Side-chain replacements in an antibody Fv modelled against Alba

Alba is a DNA/RNA-binding protein from Archaea. The site considered here is a largely helical surface, with nonpolar side chains flanked by polar and charged ones. All structures and binding effects described below are computed predictions, not measurements.

Target sequence: MGAKKDNNLYIGKRSTHSYVLAAMMVLNEHDTCVIKARGRAISHAVDVAEVLRNRFMKNLKVADIQIGTEVLTGRNGKETNVPFIEITVGKDS

Starting Fv: VH: EVQLVQSGGGLVQPGRSLRLSCTASGFTFSSYWMSWVRQAPGKGLEWVGFILNKKFNYTTEYAASVKGRFTISRDDSKSIAYLQMNSLKTEDTAVYYCTRLNGALDYWGQGTLVTVSS VL: DVVMTQSPLSLPVTPGEPASISCRSSQSLLLSDGKNVLDWYLQKPGQSPQLLIYLASKRASGVPDRFSGSGSGTDFTLKISRVEAEDVGVYYCMQLLSVDSFTFGPGTKVDIK

The predicted pose of the binder on its target:
Amino acid sequence: MGAKKDNNLYIGKRSTHSYVLAAMMVLNEHDTCVIKARGRAISHAVDVAEVLRNRFMKNLKVADIQIGTEVLTGRNGKETNVPFIEITVGKDS
Amino acid sequence: EVQLVQSGGGLVQPGRSLRLSCTASGFTFSSYWMSWVRQAPGKGLEWVGFILNKKFNYTTEYAASVKGRFTISRDDSKSIAYLQMNSLKTEDTAVYYCTRLNGALDYWGQGTLVTVSS
Amino acid sequence: DVVMTQSPLSLPVTPGEPASISCRSSQSLLLSDGKNVLDWYLQKPGQSPQLLIYLASKRASGVPDRFSGSGSGTDFTLKISRVEAEDVGVYYCMQLLSVDSFTFGPGTKVDIK
């Protein structure tokens, strides 16, 4: 049923509580969940991770945080630099 | 085979309390989330709330219509889920179903009628 | 809250013919991984509801292949390729998008005419 790397959760404009549910579904099947966001959604990704850890999963840890910049190509072929974050959450190792 | 067997229910006056029980068998109860759904006579289905398992700190959530009056709990050693209903109103009259929540409501109890009437 | 609607609300059917039920949501149910968090349930007369379809298109265990689900985003369809007498009952769609709200559609009553 699961494809390789089914533990990703991409954050957009939905409510924090909908992303929390999606993250818990990932964590119900996998040991970790990678919360990913770009640009303005980065603050929201942090919110999701914090609500999940503080309200729903007492022992959840932030195992890793990666930040950087991606180059995205638009319809006109123009490239833009977009910041990103990847927050890996999981249980204590 | 998965079974959810419900007990409790009955006729109560407005303002009173009632506790429903849901006894699970045929699966590892502590590994699953549980939910309650109700159905007023002749009406559709309404989600009441859920309780997560130990992995998710037994967190509960409730529909707005029952929040503050109903409490969902579980006893993993006995494989029982509970619905404590306080301050009952006539609009709480319904058949109450316990369900197993596993991405979907994949197994349902037989239902328990609660009638709230003076 | 995510509002769910269904059409038709009442569907008289002839055995052996196909049937189709529509469900619509006020918000997209499509997650970033391509999954739609939309389920279908059947409540036969005098019985508890039973799961038919989950994730918009996946049949639950033991559900005959004459039942199929399709759709994405805000628009979903349940189809019965050849209706049988045992398929009478009320069909509900349900969304599971957010921890603080799961909502059902109003139901579609399927009867033999």
């Amino acid at each position: 049923m699961g494809a390789k790397k089914d533990n990703n959760l991409y954050i957009g404009k939905r409510s924090t509580h909908s992303y929390v549910l999606a993250a818990m579904m990932v964590l119900n099947e996998h040991d970790t969940c990678v919360i990913k966001a770009r640009g303005r959604a980065i603050s929201h990704a942090v919110d999701v991770a914090e609500v999940l850890r503080n309200r729903f999963m007492k022992n959840l840890k932030v195992a890793d945080i990666q930040i950087g910049t991606e180059v995205l190509t638009g319809r006109n072929g123009k490239e833009t630099n977009v910041p990103f974050i990847e927050i890996t959450v999981g249980k204590d190792s | 085979e998965v079974q959810l067997v419900q007990s409790g229910g009955g006729l109560v006056q407005p303002g009173r309390s009632l506790r429903l029980s849901c006894t699970a068998s045929g699966f590892t109860f502590s590994s699953y989330w549980m939910s309650w759904v109700r159905q007023a006579p002749g009406k559709g289905l309404e989600w009441v709330g859920f309780i997560l398992n130990k992995k998710f700190n037994y967190t509960t959530e409730y529909a707005a219509s029952v929040k503050g009056r109903f409490t969902i709990s579980r006893d993993d050693s006995k494989s029982i889920a509970y619905l404590q209903m306080n301050s009952l109103k006539t609009e709480d009259t319904a058949v109450y179903y316990c369900t197993r929540l596993n991405g979907a409501l994949d197994y349902w109890g037989q239902g328990t009628l609660v009638t709230v009437s003076s | 809250d995510v509002v769910m609607t269904q059409s038709p609300l009442s569907l008289p059917v002839t055995p052996g013919e196909p049937a189709s039920i529509s469900c619509r949501s006020s918000q997209s149910l499509l997650l970033s991984d391509g999954k739609n968090v939309l389920d279908w349930y059947l409540q036969k007369p005098g019985q508890s509801p039973q799961l038919l379809i989950y994730l918009a298109s996946k049949r639950a265990s033991g559900v005959p292949d004459r039942f199929s689900g399709s759709g994405s985003g805000t628009d979903f369809t349940l189809k019965i390729s050849r209706v049988e007498a045992e398929d009478v009952g009320v069909y509900y769609c349900m969304q599971l998008l957010s921890v603080d709200s799961f909502t059902f559609g109003p139901g579609t009553k399927v009867d033999i005419k």

On Alba, the site spans His17 to Glu29 and the patch around Phe56, with Arg14 in a nearby loop. Binder residues are always marked VH or VL, and unmarked residues are Alba's. Numbering is sequential along each chain. Each step is compared with the baseline, the best design so far, which changes only when a step improves on it.

1. VL Leu30 hydrogen-bonds to Arg14 through its backbone, and VL Ser98 rests against Ser18. With VL p.Leu30Asn and p.Ser98Arg, is binding predicted to be less or more avid? Less avid. VL Asn30 keeps the backbone bond, but VL Arg98 only grazes Ser15, His17, Ser18 and Leu21. Arginine may fit poorly here, though neither replacement is tested alone.

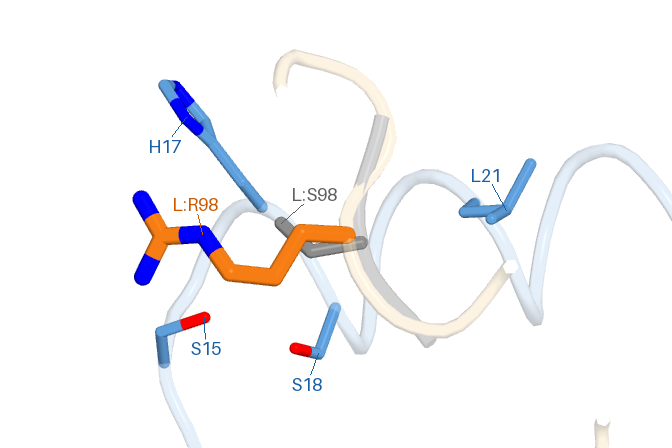
VL p.Ser98Arg near Ser15, His17, Ser18 and Leu21, with the old side chain gray, the new one orange and target residues blue. Here and below, any dashes link polar atoms that lie close in one sampled model; the discussion ignores those that don't recur across predictions.

2. VL Ser28 hydrogen-bonds to Arg14 through both backbone and side chain. Is VL p.Ser28Asp likely to harm binding? No, it is likely about neutral, so the baseline stays. The aspartate keeps the backbone bond and forms a salt bridge with Arg14, perhaps just trading one polar contact for another of similar worth.

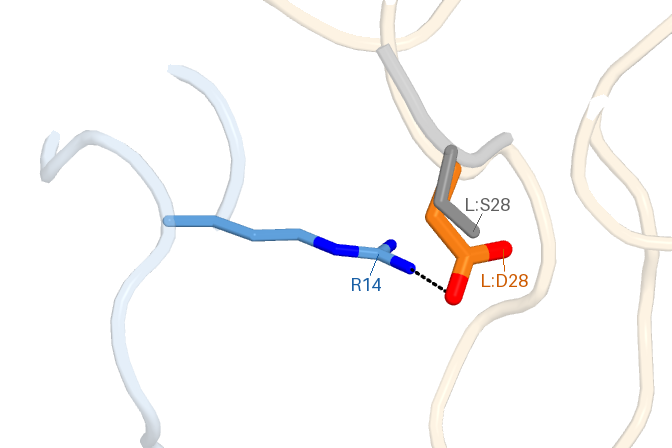
VL p.Ser28Asp beside Arg14.

3. VH Trp33 lies against Leu21, Met24 and Met25, while VH Gly103 brushes Met25. Are VH p.Trp33Phe and p.Gly103Lys bad news for predicted binding? Yes, it weakens. VH Lys103 forms a salt bridge with Glu29, but VH Phe33 packs against Asn28 instead. In this design, the charge pair apparently cannot repay the lost nonpolar contact.

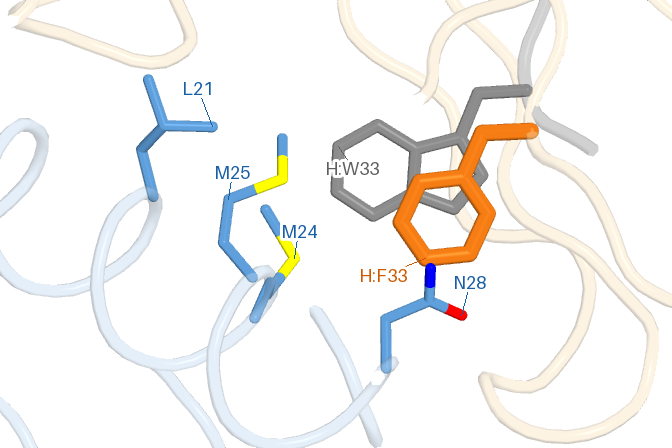
VH p.Trp33Phe with Leu21, Met24, Met25 and Asn28.

4. VL Val99 touches His17, Leu21 and Phe56. Does VL p.Val99Tyr bind less or more avidly in the model? Far more avidly, and it becomes the baseline. The tyrosine keeps those contacts, reaches Val20 and hydrogen-bonds to His17, while the VL Leu97 backbone gains a bond to Ser18. A large ring with a polar tip probably suits this nonpolar patch edged by histidine.

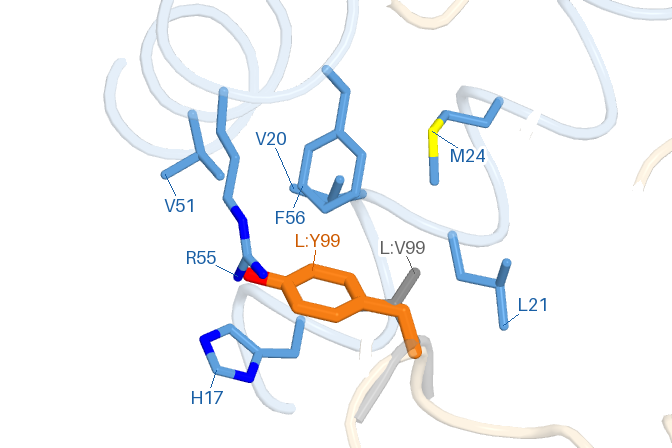
VL p.Val99Tyr among His17, Val20, Leu21 and Phe56.

5. VH Trp33 now contacts Met24 and Met25, and VL Tyr99 meets His17, Val20, Leu21 and Phe56. Are VH p.Trp33Phe and VL p.Tyr99Ile likely to be harmful? Yes, severely. No reliable binding arrangement emerges, so there are no new contacts to interpret. Losing the tyrosine is a plausible cause, but it is not isolated.

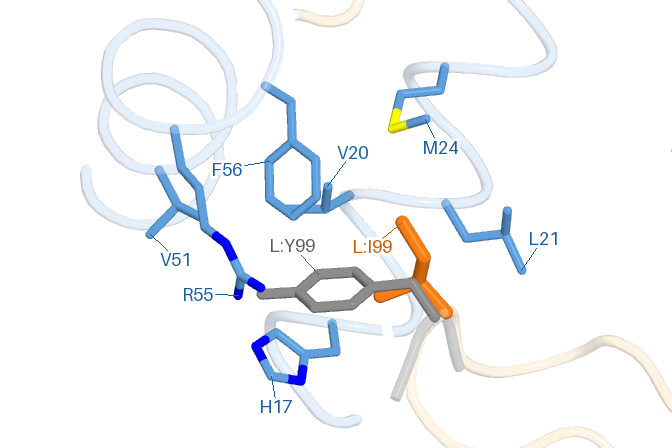
VL p.Tyr99Ile with His17, Val20, Leu21 and Phe56.

6. VL Ser98 sits against Ser18, and VL Tyr99 bonds to His17. Are VL p.Ser98Thr and p.Tyr99Leu bad news? Yes, predicted binding is much weaker. VL Thr98 bonds to the Ser18 backbone, and VL Leu99 extends the packing to Met24. However, the hydrogen bonds to His17 from VL positions 99 and 100 disappear, as does that from VL Leu97 to Ser18, which may outweigh the gains.

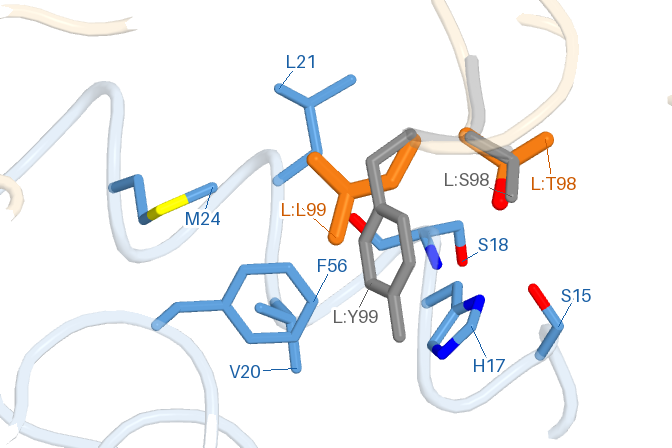
VL p.Ser98Thr and p.Tyr99Leu near His17, Ser18, Leu21 and Met24.

7. VL Leu96 only skims Leu21. Is the VL p.Leu96Ile variant expected to bind less or more avidly? Far less avidly. The isoleucine finds no stable contact, the Fv shifts on Alba, and VL Tyr99 loses its bond to His17. Branching next to the backbone may disturb the CDR-L3 loop that presents the tyrosine.

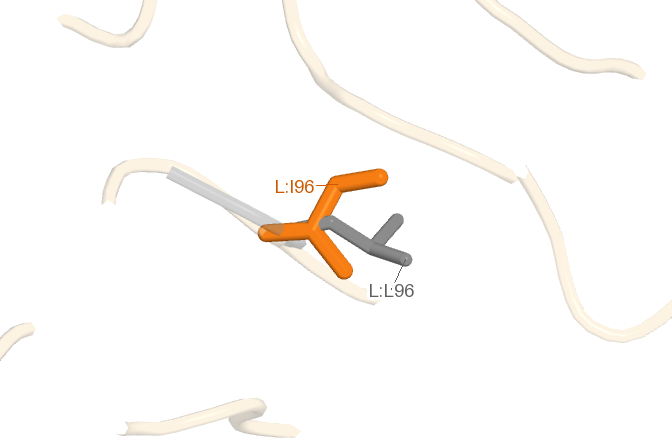
VL p.Leu96Ile, with the old binder overlaid on the new pose and no target residue close enough to draw.

8. VL Tyr99 bonds to His17 and packs against Val20, Leu21 and Phe56. Is VL p.Tyr99Met likely to hurt binding? Yes, greatly. Methionine touches the same residues plus Met24, but makes no bond to His17. Flexible nonpolar bulk seems a poor substitute for a rigid, hydrogen-bonding ring.

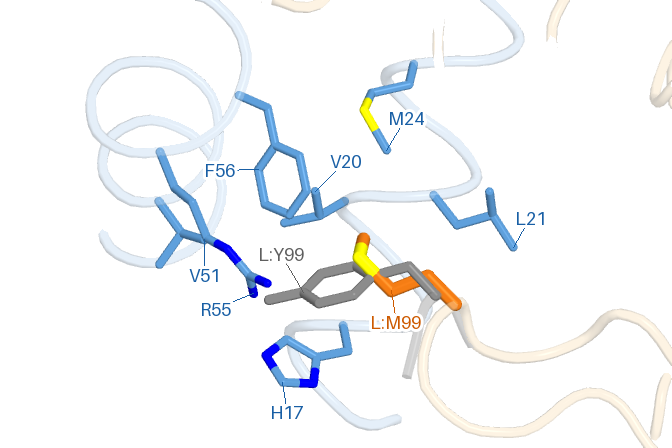
VL p.Tyr99Met among His17, Val20, Leu21, Met24 and Phe56.

9. From the same VL Tyr99 contacts, is VL p.Tyr99His bad news for predicted binding? Yes, though the loss is clear rather than large. Histidine preserves the packing partners but not the bond to His17. Its flat ring may imitate tyrosine better than methionine does, while lacking the reach of the hydroxyl.

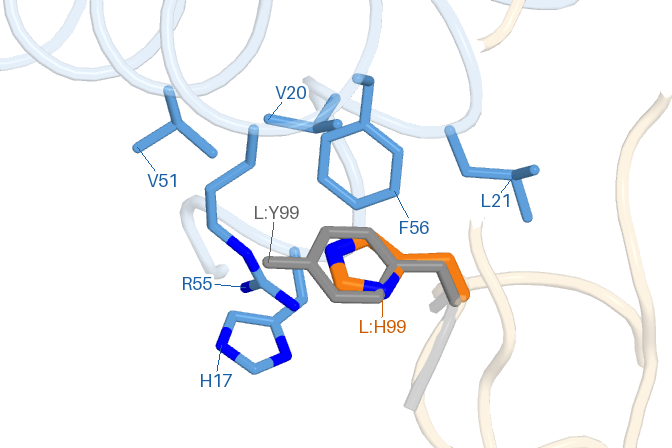
VL p.Tyr99His among His17, Val20, Leu21 and Phe56.

10. VH Asn57 lightly touches Arg55 and Phe56, while VL Tyr99 holds His17. With VH p.Asn57Phe and VL p.Tyr99His, is modelled binding less or more avid? Much less avid. VL His99 packs as in step 9, and VH Phe57 settles against Met57, Lys58 and Asn59. The steeper fall suggests that the phenylalanine adds a cost, which its contacts do not explain.

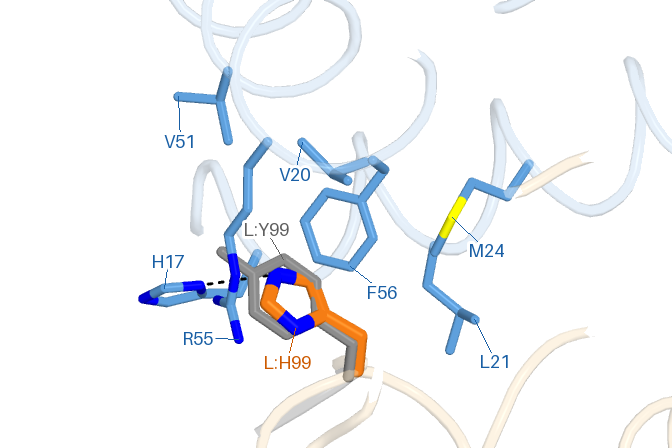
VL p.Tyr99His with His17, Val20, Leu21 and Phe56.

11. VL Phe102 rests on Leu21, as does VL Tyr99 alongside its bond to His17. Are VL p.Tyr99Arg and p.Phe102Asp likely to be harmful? Yes, very. VL Arg99 bonds to the His17 backbone and touches Leu21, but leaves Val20 and Phe56. VL Asp102 has no lasting contact, and VL Asp100 loses His17. Putting charges beside a nonpolar patch is probably costly, though the blame cannot be divided.

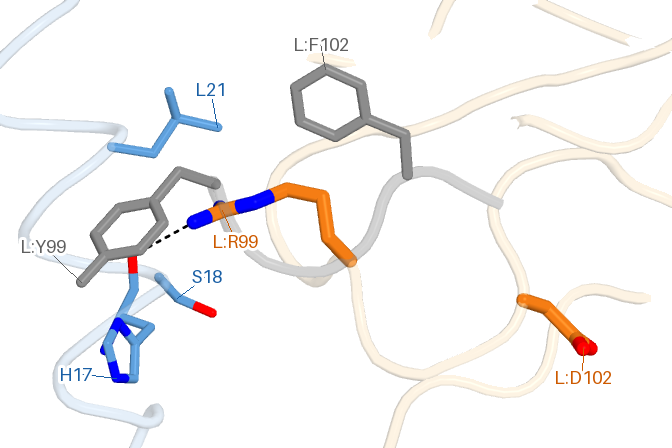
VL p.Tyr99Arg and p.Phe102Asp near His17, Ser18 and Leu21, with the old binder overlaid on the new pose.

12. VL Leu31 makes only glancing contact with Arg14. Is VL p.Leu31Tyr bad news for predicted binding? No, neither good nor bad, and it is not carried forward. The tyrosine bonds to the Ser18 backbone and packs against Ala22. There seems to be room for a ring, but the contacts do not explain why it earns nothing.

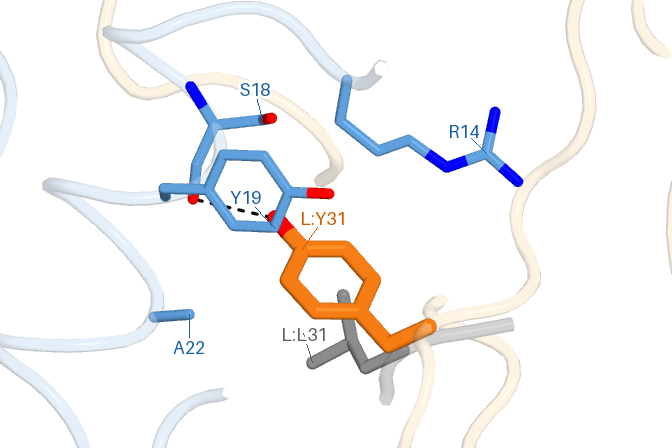
VL p.Leu31Tyr near Arg14, Ser18, Tyr19 and Ala22.

13. VH Asn57 grazes Arg55 and Phe56, and VL Ser98 contacts Ser18. Should VH p.Asn57Arg with VL p.Ser98Gln bind less or more avidly? Less avidly, by prediction. VH Arg57 bonds to the backbones of Asn54 and Arg55 and packs along Phe56, Met57 and Lys58. VL Gln98 bonds to Ser15 and touches His17 and Ser18. These gains do not account for the decline, though ordering long, flexible side chains has a price.

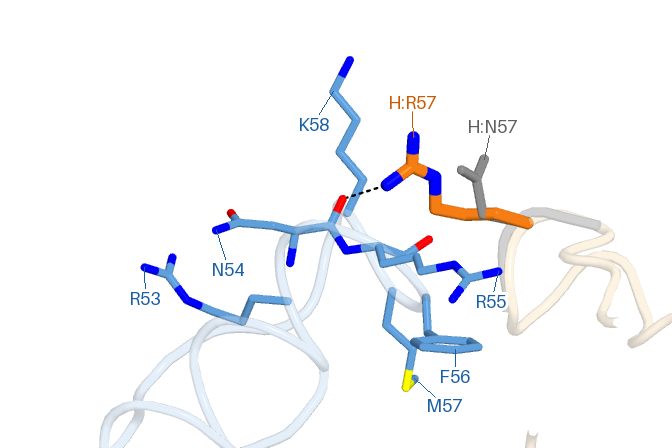
VH p.Asn57Arg beside Asn54, Arg55, Phe56, Met57 and Lys58.

14. VH Thr59 bonds to the Arg55 backbone and leans on Phe56, while VL Leu96 skims Leu21. Are VH p.Thr59Ile and VL p.Leu96Ala likely to damage binding? Yes, badly. The complex cannot be modelled with confidence. Isoleucine lacks threonine's hydroxyl, and alanine may leave CDR-L3 poorly supported, so either could be responsible.

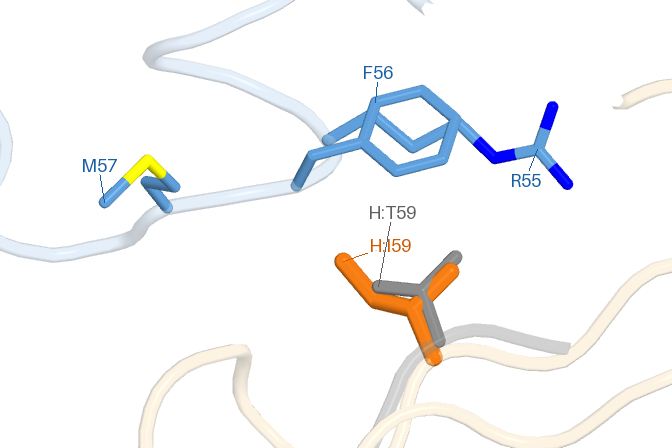
VH p.Thr59Ile near Arg55, Phe56 and Met57, with the variant overlaid on the earlier design's pose.

15. VL Tyr99 bonds to His17 and covers Val20, Leu21 and Phe56. Is VL p.Tyr99Leu bad news on its own? Yes, predicted binding drops sharply. Leucine again adds Met24 but forfeits the His17 bond, and VL Leu97 loses its bond to Ser18. This replacement is therefore enough to produce a loss like that in step 6.

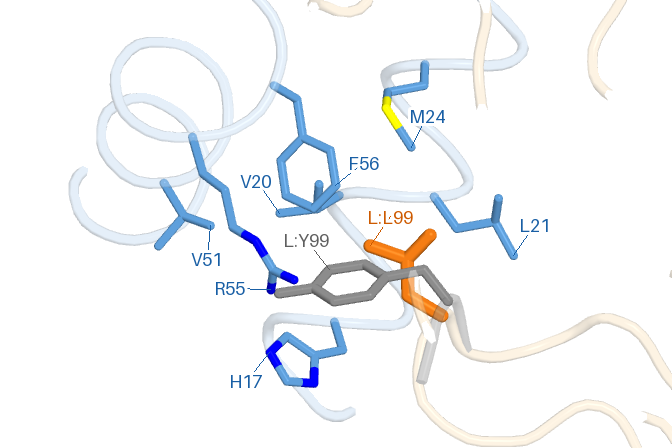
VL p.Tyr99Leu among His17, Val20, Leu21, Met24 and Phe56.

16. VH Trp33 packs against Met24 and Met25. Is VH p.Trp33Tyr predicted to bind less or more avidly? Far less avidly, with no dependable placement on Alba. A hydroxyl may be unwelcome beside the methionines, but there are no contacts to check this against.

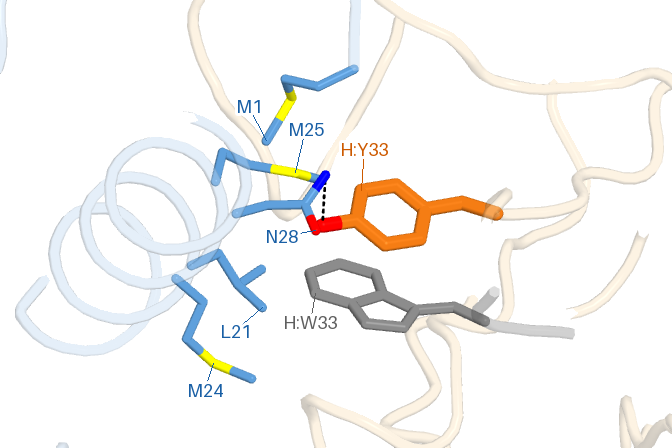
VH p.Trp33Tyr with Leu21, Met24, Met25 and Asn28.

17. VH Trp33 contacts Met24 and Met25, and VH Gly103 now has no consistent partner. Are VH p.Trp33Phe and p.Gly103Lys likely to harm this baseline? No, they are likely beneficial, and both enter the baseline. VH Phe33 packs against Met25 and Asn28, and VH Lys103 pairs with Glu29. VH Asn53 and the VH Ser31 backbone gain bonds to Asn28, although VL Asp100 leaves His17. The same pair lowered predicted binding in step 3, before VL Tyr99 was present. The tyrosine may seat the Fv so that the pair pays off, but neither replacement can be credited alone.

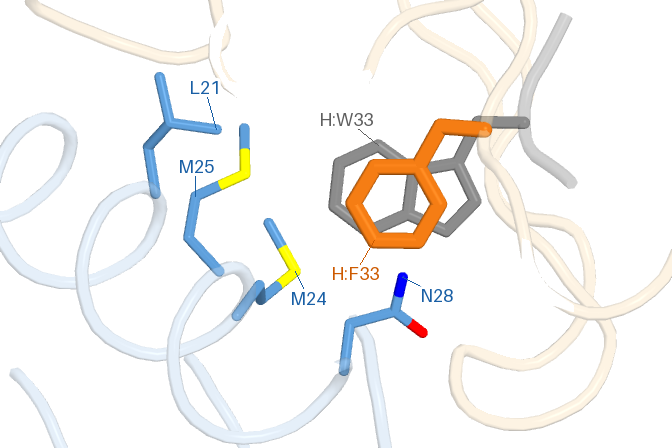
VH p.Trp33Phe beside Leu21, Met24, Met25 and Asn28.

18. VH Phe33 rests on Met25 and Asn28, and VH Thr59 on Phe56. Are VH p.Phe33His and p.Thr59Ile bad news? Yes, predicted binding is far weaker. VH Ile59 packs against Arg55 and Phe56, but VH His33 keeps no steady contact, and the bonds from VH Ser31 and VH Asn53 to Asn28 vanish. A more polar ring may suit this spot poorly, though the isoleucine could contribute.

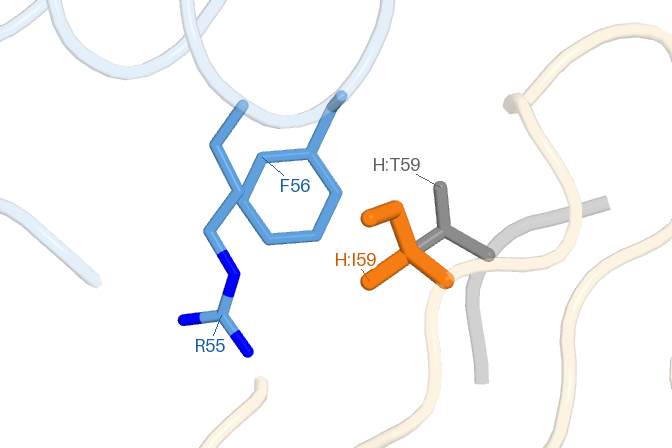
VH p.Thr59Ile beside Arg55 and Phe56.

The best design is that of step 17, carrying VL p.Val99Tyr, VH p.Trp33Phe and VH p.Gly103Lys. Its interface is modelled confidently, and it is predicted to bind far better than the starting Fv.

Final Fv: VH: EVQLVQSGGGLVQPGRSLRLSCTASGFTFSSYFMSWVRQAPGKGLEWVGFILNKKFNYTTEYAASVKGRFTISRDDSKSIAYLQMNSLKTEDTAVYYCTRLNKALDYWGQGTLVTVSS VL: DVVMTQSPLSLPVTPGEPASISCRSSQSLLLSDGKNVLDWYLQKPGQSPQLLIYLASKRASGVPDRFSGSGSGTDFTLKISRVEAEDVGVYYCMQLLSYDSFTFGPGTKVDIK

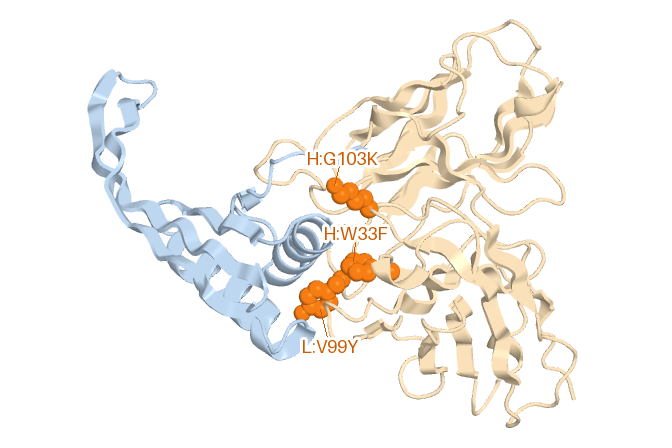
The whole final complex, with Alba pale blue, the binder pale orange and side chains that differ from the start as orange spheres.

Above all, the predictions favor tyrosine at VL 99, covering Val20, Leu21 and Phe56 while hydrogen-bonding to His17. With it in place, they favor phenylalanine at VH 33 against Met25 and Asn28, together with lysine at VH 103 opposite Glu29. The modelled interface also rests on nonpolar packing by VH Leu52, VH Phe56 and VL Phe102 around Met24 and Leu21, and on hydrogen bonds from CDR-L1 to the region of Arg14.

The predictions argue against aliphatic residues or histidine at VL 99, tyrosine at VH 33, and disturbing VL Leu96. On weaker evidence from paired replacements, they discourage charges at VL 99 and 102, histidine at VH 33, isoleucine at VH 59, and enlarging VH 57 or VL 98. Aspartate at VL 28 and tyrosine at VL 31 are tolerated without predicted gain, so an extra contact is not by itself a reason to expect tighter binding.